The target was a Bacteroidota protein containing a methylated-DNA-[protein]-cysteine S-methyltransferase DNA-binding domain, with the sequence: MIPRNPTEAQRNFFQEVHEVVRLVPAGRVTTYGAIAHYLGARHGARMVGWAMMAAHTADGYVPAHRVINRNGQLTGRLHFATPTAMQEALEAEGVRVIEDEVQEFKRLFWDPTAELE

The starting binder was a 119-residue nanobody: EVQLVESGGGLVQAGGSLRLSCAASGFIFSRRAMYWYRQAPGKQRVVVASISFSGRTSYSNSVKGRFTISRDNAKNTVYLQMNSLKPEDTAVYYCARLNYPDPTSTMHWGQGTQVTVSS

Modelled complex:
Amino acid sequence: MIPRNPTEAQRNFFQEVHEVVRLVPAGRVTTYGAIAHYLGARHGARMVGWAMMAAHTADGYVPAHRVINRNGQLTGRLHFATPTAMQEALEAEGVRVIEDEVQEFKRLFWDPTAELE
Amino acid sequence: EVQLVESGGGLVQAGGSLRLSCAASGFIFSRRAMYWYRQAPGKQRVVVASISFSGRTSYSNSVKGRFTISRDNAKNTVYLQMNSLKPEDTAVYYCARLNYPDPTSTMHWGQGTQVTVSS
Repeated sequence: MIPRNPTEAQRNFFQEVHEVVRLVPAGRVTTYGAIAHYLGARHGARMVGWAMMAAHTADGYVPAHRVINRNGQLTGRLHFATPTAMQEALEAEGVRVIEDEVQEFKRLFWDPTAELE
Repeated sequence: EVQLVESGGGLVQAGGSLRLSCAASGFIFSRRAMYWYRQAPGKQRVVVASISFSGRTSYSNSVKGRFTISRDNAKNTVYLQMNSLKPEDTAVYYCARLNYPDPTSTMHWGQGTQVTVSS
């Protein structure tokens, strides 16, 4: 269940997630779980999901289309302006998507723990 | 164990400057956003400034242009440079970090440092 009125601490967490997402390069993807792990948020993938829903109204650009689930699926797509907007954004960066699943996911995966040192 | 230790508070005349420091330990400082809050007598604790792990800053309207938050990841330290101080800035100043991975998403607070601005 998504909090309707997040606490200040929850909003702070969303901002920390958004900062990680802003660093995902175009043409790469990351996962809710990888972001949670980087921030020390064991079992926090659902909270990262809440942060990604908030990304569409955040101060400043957040490339929310680059965050997918652990199976490479575009589970966040319905929070974009149209049902195909997430896929279109990924395709514009050279990422192939078939039936809501990112192709070559292993190659394109960007793990913030490995990449941000 | 997470520790946040503020220093640099004191008594200063209006128009003056102070620099607060917060030494951090017990976590990977370079991965975390850091916050300064303040609590004036009889008031709630409110955010003053924040700095992300990548250095992106945010300020409350009451301090914009006068206060600067910065960080030194090599020293595990976050700073608050306070210029053009006003009596309204009198408060206890707290360094903070988000307490994660608790699903309640609470903040970890330092002990605080008193700032008193006399007219």

Both chains were numbered sequentially, without an antibody numbering scheme. The site was largely helical. One stretch of the target presented acidic Glu8, Glu16 and Glu19 among nonpolar Ala9, Phe13, Val20 and Leu23. A second ran from Tyr38 through a loop to Arg46 and Met47, and the C-terminus supplied Leu116 and Glu117. All structures were computer models, and every effect on binding was predicted from them rather than measured. Each mutant was made from and compared with the template, the best design up to that point.

## Mutant 1: P103S

P103S in CDR3 was predicted to weaken binding. Pro103 had only grazed target Gln10 and Met47, yet the mutant could not be placed with confidence. Such light contacts did not explain the result.

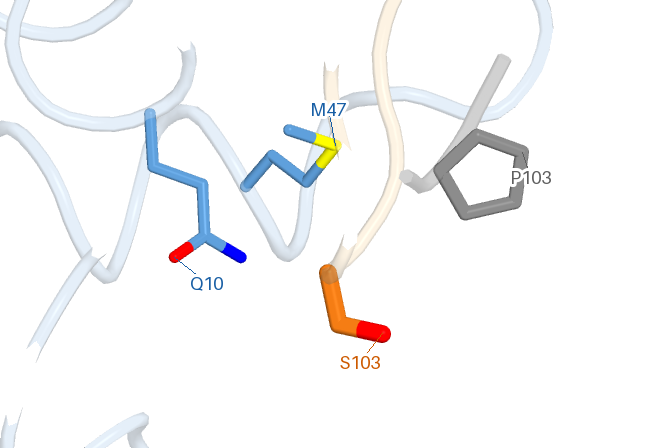
P103S overlaid on the template's pose near target Gln10 and Met47, with the old side chain gray, the new one orange and target residues blue. These views use one predicted model apiece and draw its polar contacts as dashes; the text follows the consensus of the predictions, so the two can differ.

## Mutant 2: A33S and P101G

The calculation disfavored A33S in CDR1 combined with P101G in CDR3. Ala33 had rested against target Glu16, and Pro101 against target Ala41. No reliable pose emerged, and the effects of added polarity and a looser backbone could not be separated.

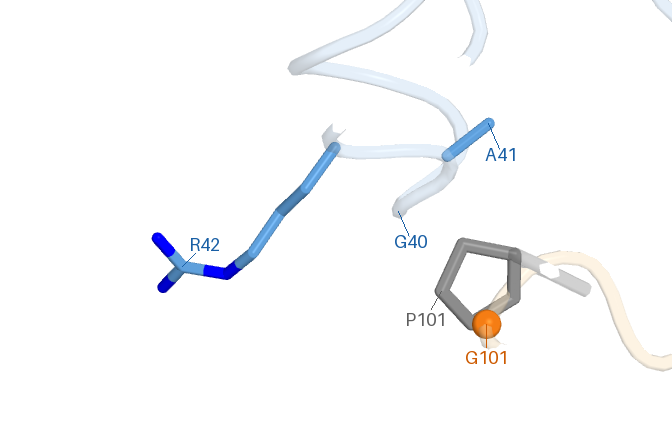
P101G beside target Gly40, Ala41 and Arg42.

## Mutant 3: R31W

With R31W in CDR1, predicted affinity was far lower. Arg31 had lain against target Tyr38 and donated a hydrogen bond to its backbone. Tryptophan gave no dependable pose, perhaps because its rigid ring could not reproduce that arrangement.

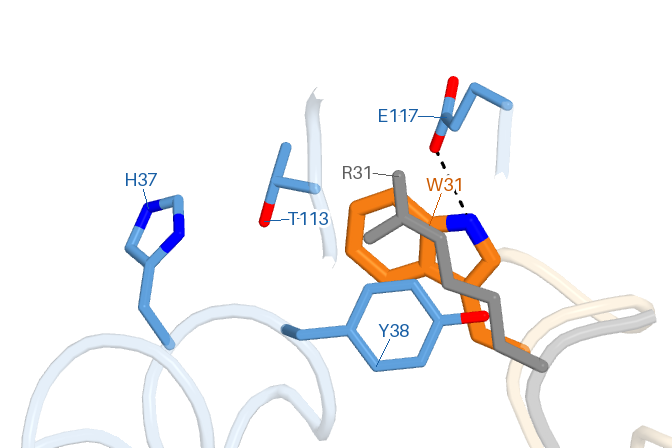
R31W with target His37, Tyr38, Thr113 and Glu117.

## Mutant 4: R31L

R31L ranked far worse than the template. Leucine retained aliphatic character, but its side chain could not hydrogen-bond to the backbone of target Tyr38. The placement became uncertain, suggesting that nonpolar surface alone was insufficient here.

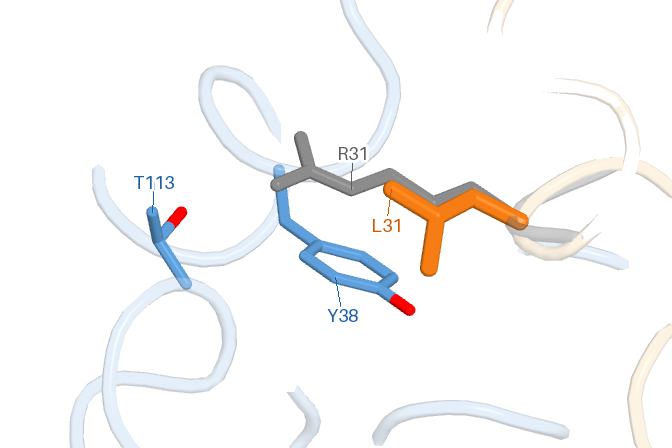
R31L overlaid on the template's pose near target Tyr38 and Thr113.

## Mutant 5: R31Y

The R31Y mutant was predicted to bind much more weakly. Tyrosine offered both a ring and a hydrogen-bond donor, yet yielded no convincing complex. Arginine's flexible reach or positive charge therefore seemed important beside target Tyr38.

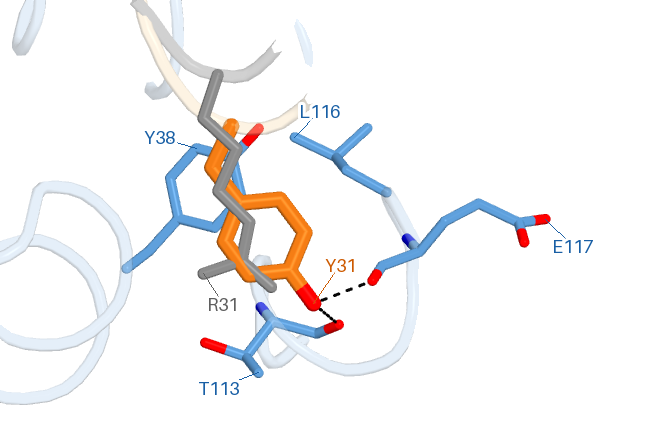
R31Y among target Tyr38, Thr113, Leu116 and Glu117.

## Mutant 6: A33V and Y100N

Together, A33V and Y100N lowered predicted affinity. Valine added bulk where Ala33 met target Glu16, while asparagine removed the CDR3 ring that had covered target Phe13, Gly40 and Ala41. Either could have accounted for the unresolved pose.

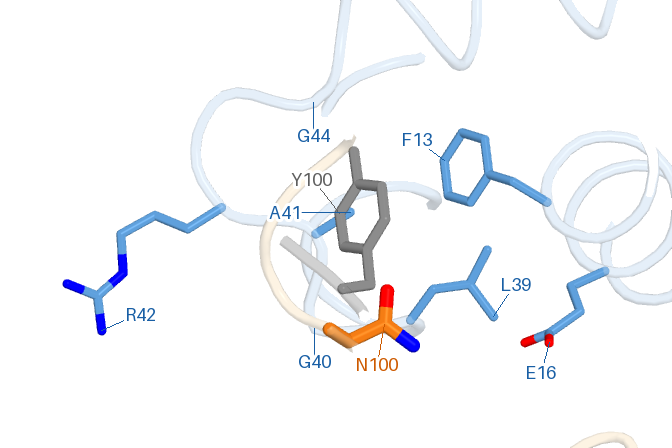
Y100N with target residues including Phe13, Gly40 and Ala41.

## Mutant 7: R32M and S105A

The pair R32M and S105A ranked worse. Methionine could not preserve the salt bridge from CDR1 Arg32 to target Glu16, whereas CDR3 Ser105 had only brushed target Ala9 and Gln10. The lost charge was the likelier cause, although it was not isolated and the modelled pose was unreliable.

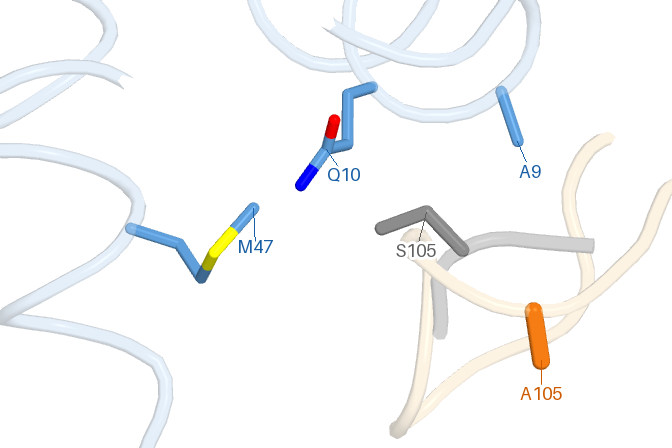
S105A near target Ala9, Gln10 and Met47.

## Mutant 8: P101V

P101V left predicted affinity essentially unchanged, and the template was retained. Valine gave up proline's contact with target Ala41 and found no consistent partner, while binder Tyr35 gained a hydrogen bond to target Glu16. The proline contact thus appeared dispensable.

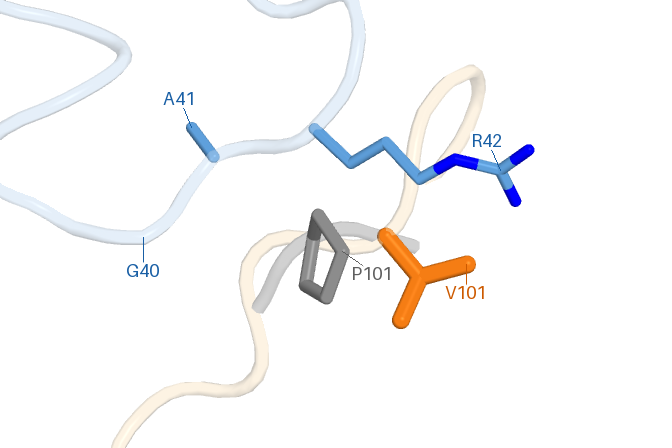
P101V beside target Gly40, Ala41 and Arg42.

## Mutant 9: A33R and L98N

A33R with L98N was disfavored by the calculation. Arginine might have paired with target Glu16, but was possibly too large for alanine's place. Asparagine put a polar amide where CDR3 Leu98 had met target Ala9 and Phe13. Without a trustworthy pose, neither explanation could be confirmed.

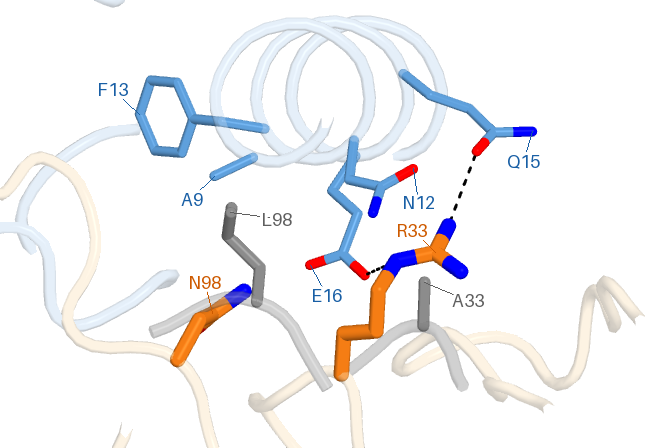
A33R and L98N with target Ala9, Asn12, Phe13, Gln15 and Glu16.

## Mutant 10: S54I and M107W

S54I and M107W were together predicted to strengthen binding, and both entered the template. In CDR2, Ile54 replaced serine's hydrogen bond to target Glu19 with packing against the same residue. In CDR3, Met107 had scarcely reached target Asn12, whereas Trp107 lay against both Ala9 and Asn12. The backbone of binder Ala33 also gained a hydrogen bond to target Glu16. Broader coverage of the helix plausibly helped, though neither substitution could be credited alone.

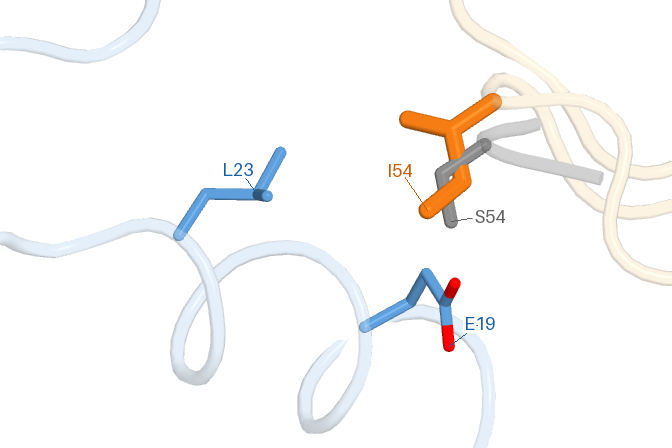
S54I near target Glu19 and Leu23.

## Mutant 11: R31N and S105R

Predicted affinity fell sharply with R31N and S105R. Asparagine shortened the side chain that had lain along target Tyr38, and arginine introduced bulk and charge where Ser105 now met target Ala9. The uncertain pose echoed the earlier Arg31 replacements, although S105R may have contributed.

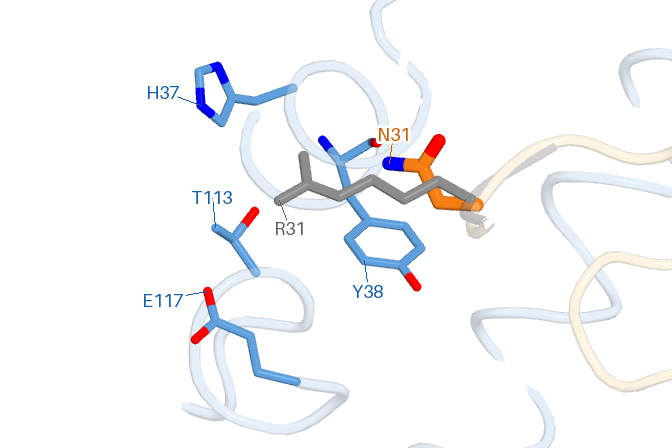
R31N overlaid on the template's pose near target His37, Tyr38, Thr113 and Glu117.

## Mutant 12: P101G and P103D

P101G with P103D ranked about level with the template and was not kept. Pro101 had contacted target Ala41 and Gly44, whereas glycine only skimmed target Met47. Position 103 exchanged a backbone hydrogen bond to target Gln10 for packing against target Trp50. These losses and gains may have offset one another.

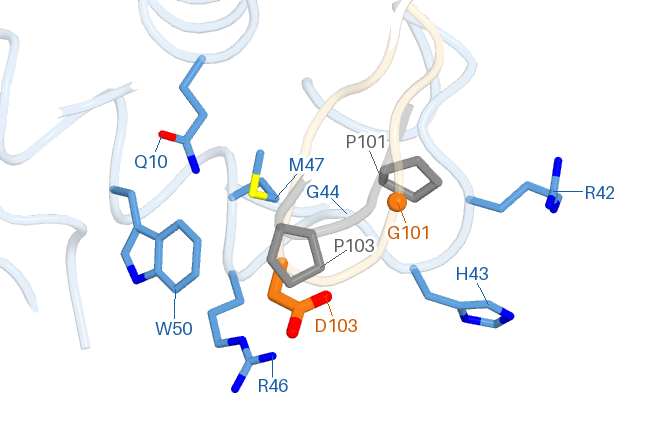
P101G and P103D with target residues including Gln10, Gly44, Met47 and Trp50.

## Mutant 13: I54K

I54K was predicted to weaken binding. Despite its complementary charge, lysine left target Glu19 and settled against target Leu23. The pose shifted, and the binder lost the Ala33 backbone hydrogen bond to target Glu16, the Leu98 contact with target Asn12 and the Tyr100 contact with target Phe13. A substitution in CDR2 thus appeared to disturb both other loops.

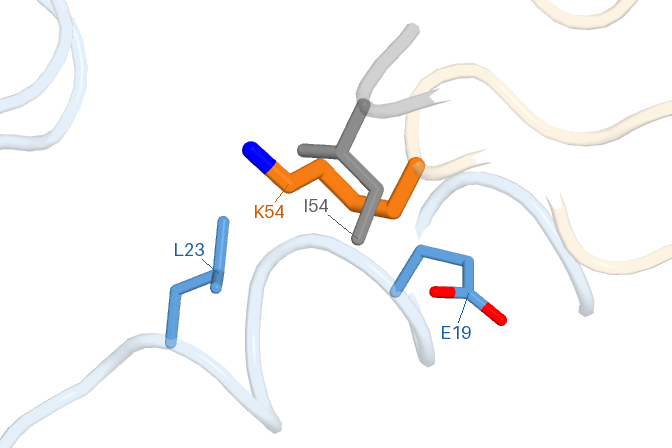
I54K near target Glu19 and Leu23.

## Mutant 14: S105V

The S105V mutant was predicted to bind far more tightly and became the template. Serine had packed only against target Ala9, but valine also reached Gln10 and Phe13. A compact, branched hydrophobic group probably filled this largely nonpolar patch better than a hydroxyl did. Meanwhile, target Glu16 gained a hydrogen bond from binder Tyr35 and lost the one from the binder's Ala33 backbone.

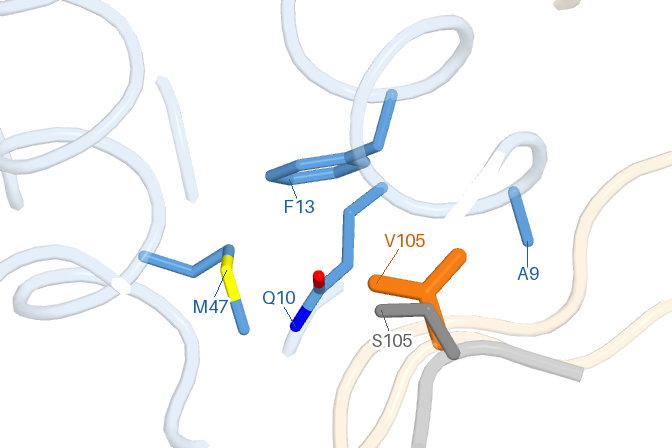
S105V with target Ala9, Gln10, Phe13 and Met47.

## Mutant 15: R31L and R32W

The calculation strongly disfavored R31L with R32W. In this template, Arg31 formed a salt bridge with target Glu117 in addition to its hydrogen bond and packing with target Tyr38, while Arg32 paired with target Glu16. Removing both charges left no credible pose, consistent with CDR1 serving as an electrostatic anchor.

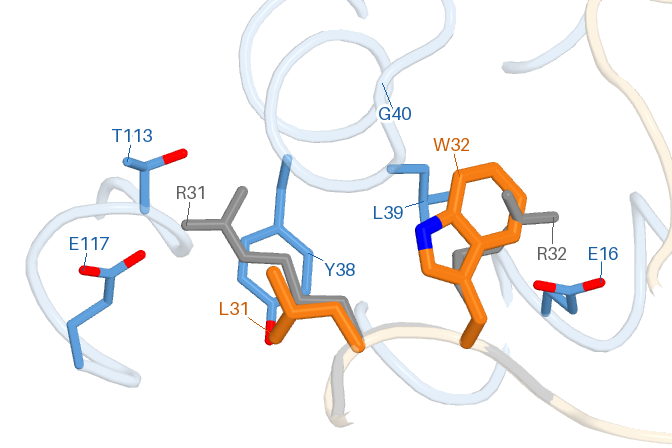
R31L and R32W overlaid on the template's pose, with target residues including Glu16, Tyr38 and Glu117.

## Mutant 16: Y100S

Y100S ranked far worse. Tyr100 had rested on target Leu39 and Ala41, and the mutant could not be positioned reliably. Serine was probably too small to cover this surface, a reading that also fitted the earlier mutant containing Y100N.

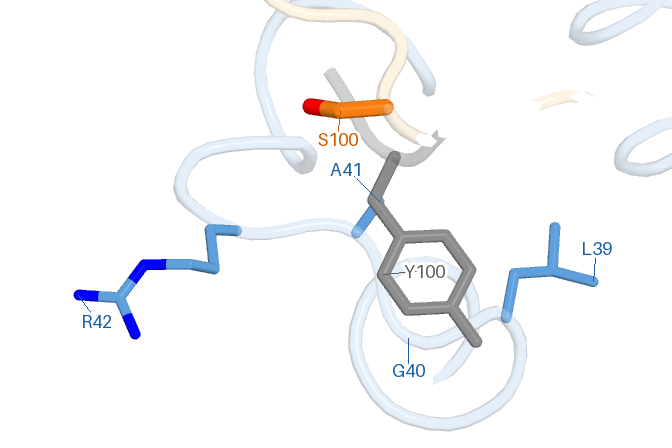
Y100S beside target Leu39, Gly40, Ala41 and Arg42.

## Mutant 17: D102E and P103D

Predicted affinity was higher with D102E and P103D, and both were carried forward. Asp102 had marginal contact with target His43, and Glu102 had no stable partner. Asp103, however, replaced proline's faint contact with target Met47 by a salt bridge to target Arg46. Binder Arg32 gained a hydrogen bond to the backbone of target Leu39, while binder Tyr100 lost its packing on that residue. The salt bridge was a plausible cause, but P103D was never tested alone and had not formed this bridge alongside P101G on an earlier template.

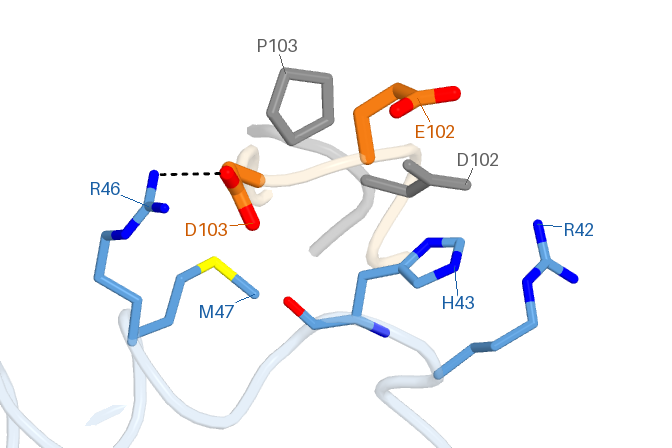
D102E and P103D with target Arg42, His43, Arg46 and Met47.

## Mutant 18: R56Q and D103R

Combining R56Q and D103R was predicted to weaken binding. In CDR2, glutamine removed a positive charge near target Arg22 but gave up arginine's salt bridge and most of its contact with target Glu19. Binder Ile54 also lost its packing there. Arg103 faced target Arg46 with a like charge, so both substitutions probably cost electrostatic attraction.

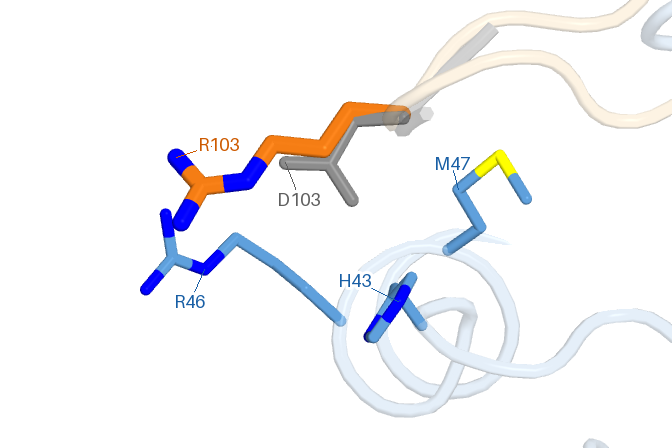
D103R near target His43, Arg46 and Met47.

## Mutant 19: F53L and V105S

F53L with V105S gave much lower predicted affinity. In CDR2, Phe53 had spanned target Glu19, Val20, Leu23 and Leu116, while Val105 had contacted target Ala9, Gln10, Phe13 and Met47. No well-defined pose remained. Reversing S105V might have sufficed to explain the loss, so the cost of the smaller Leu53 was unknown.

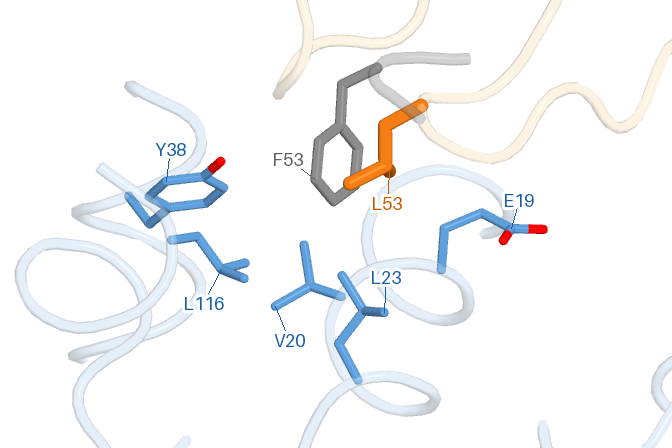
F53L among target Glu19, Val20, Leu23, Tyr38 and Leu116.

## The resulting design and the target's preferences

The best design was mutant 17, which carried S54I, D102E, P103D, S105V and M107W and ranked far better than the starting nanobody: EVQLVESGGGLVQAGGSLRLSCAASGFIFSRRAMYWYRQAPGKQRVVVASISFIGRTSYSNSVKGRFTISRDNAKNTVYLQMNSLKPEDTAVYYCARLNYPEDTVTWHWGQGTQVTVSS

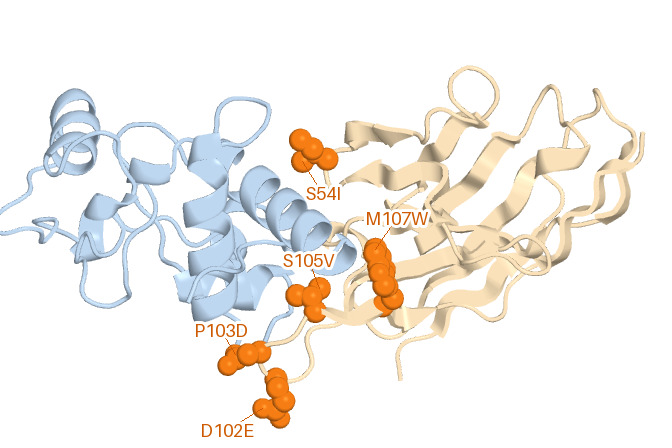
The final complex, with the target pale blue, the binder pale orange and side chains differing from the start as orange spheres.

The predictions favored a binder whose charges complemented each part of the site. Arginines at positions 31, 32 and 56 paired with target Glu117, Glu16 and Glu19, respectively, and aspartate at 103 paired with target Arg46. Support was strongest for Arg31, which also lay against target Tyr38 and tolerated none of the replacements tried.

For packing, the calculation most clearly favored a large aromatic side chain at binder position 100, over the target loop around Ala41, and a compact hydrophobic one at 105, against target Ala9 and Phe13. Binder Ala33, Phe53, Ile54, Leu98 and Trp107 completed this surface, although the evidence for them came mostly from paired substitutions. Binder Tyr35 and Tyr37 hydrogen-bonded to target Glu16 and Glu8 but were never varied, and position 101 appeared tolerant.

The predictions argued against replacing Arg31 with a neutral residue, against serine at 100 or 105, and against lysine at 54. Less directly, they disfavored enlarging Ala33, neutralizing Arg32 or Arg56, and placing a positive charge at 103.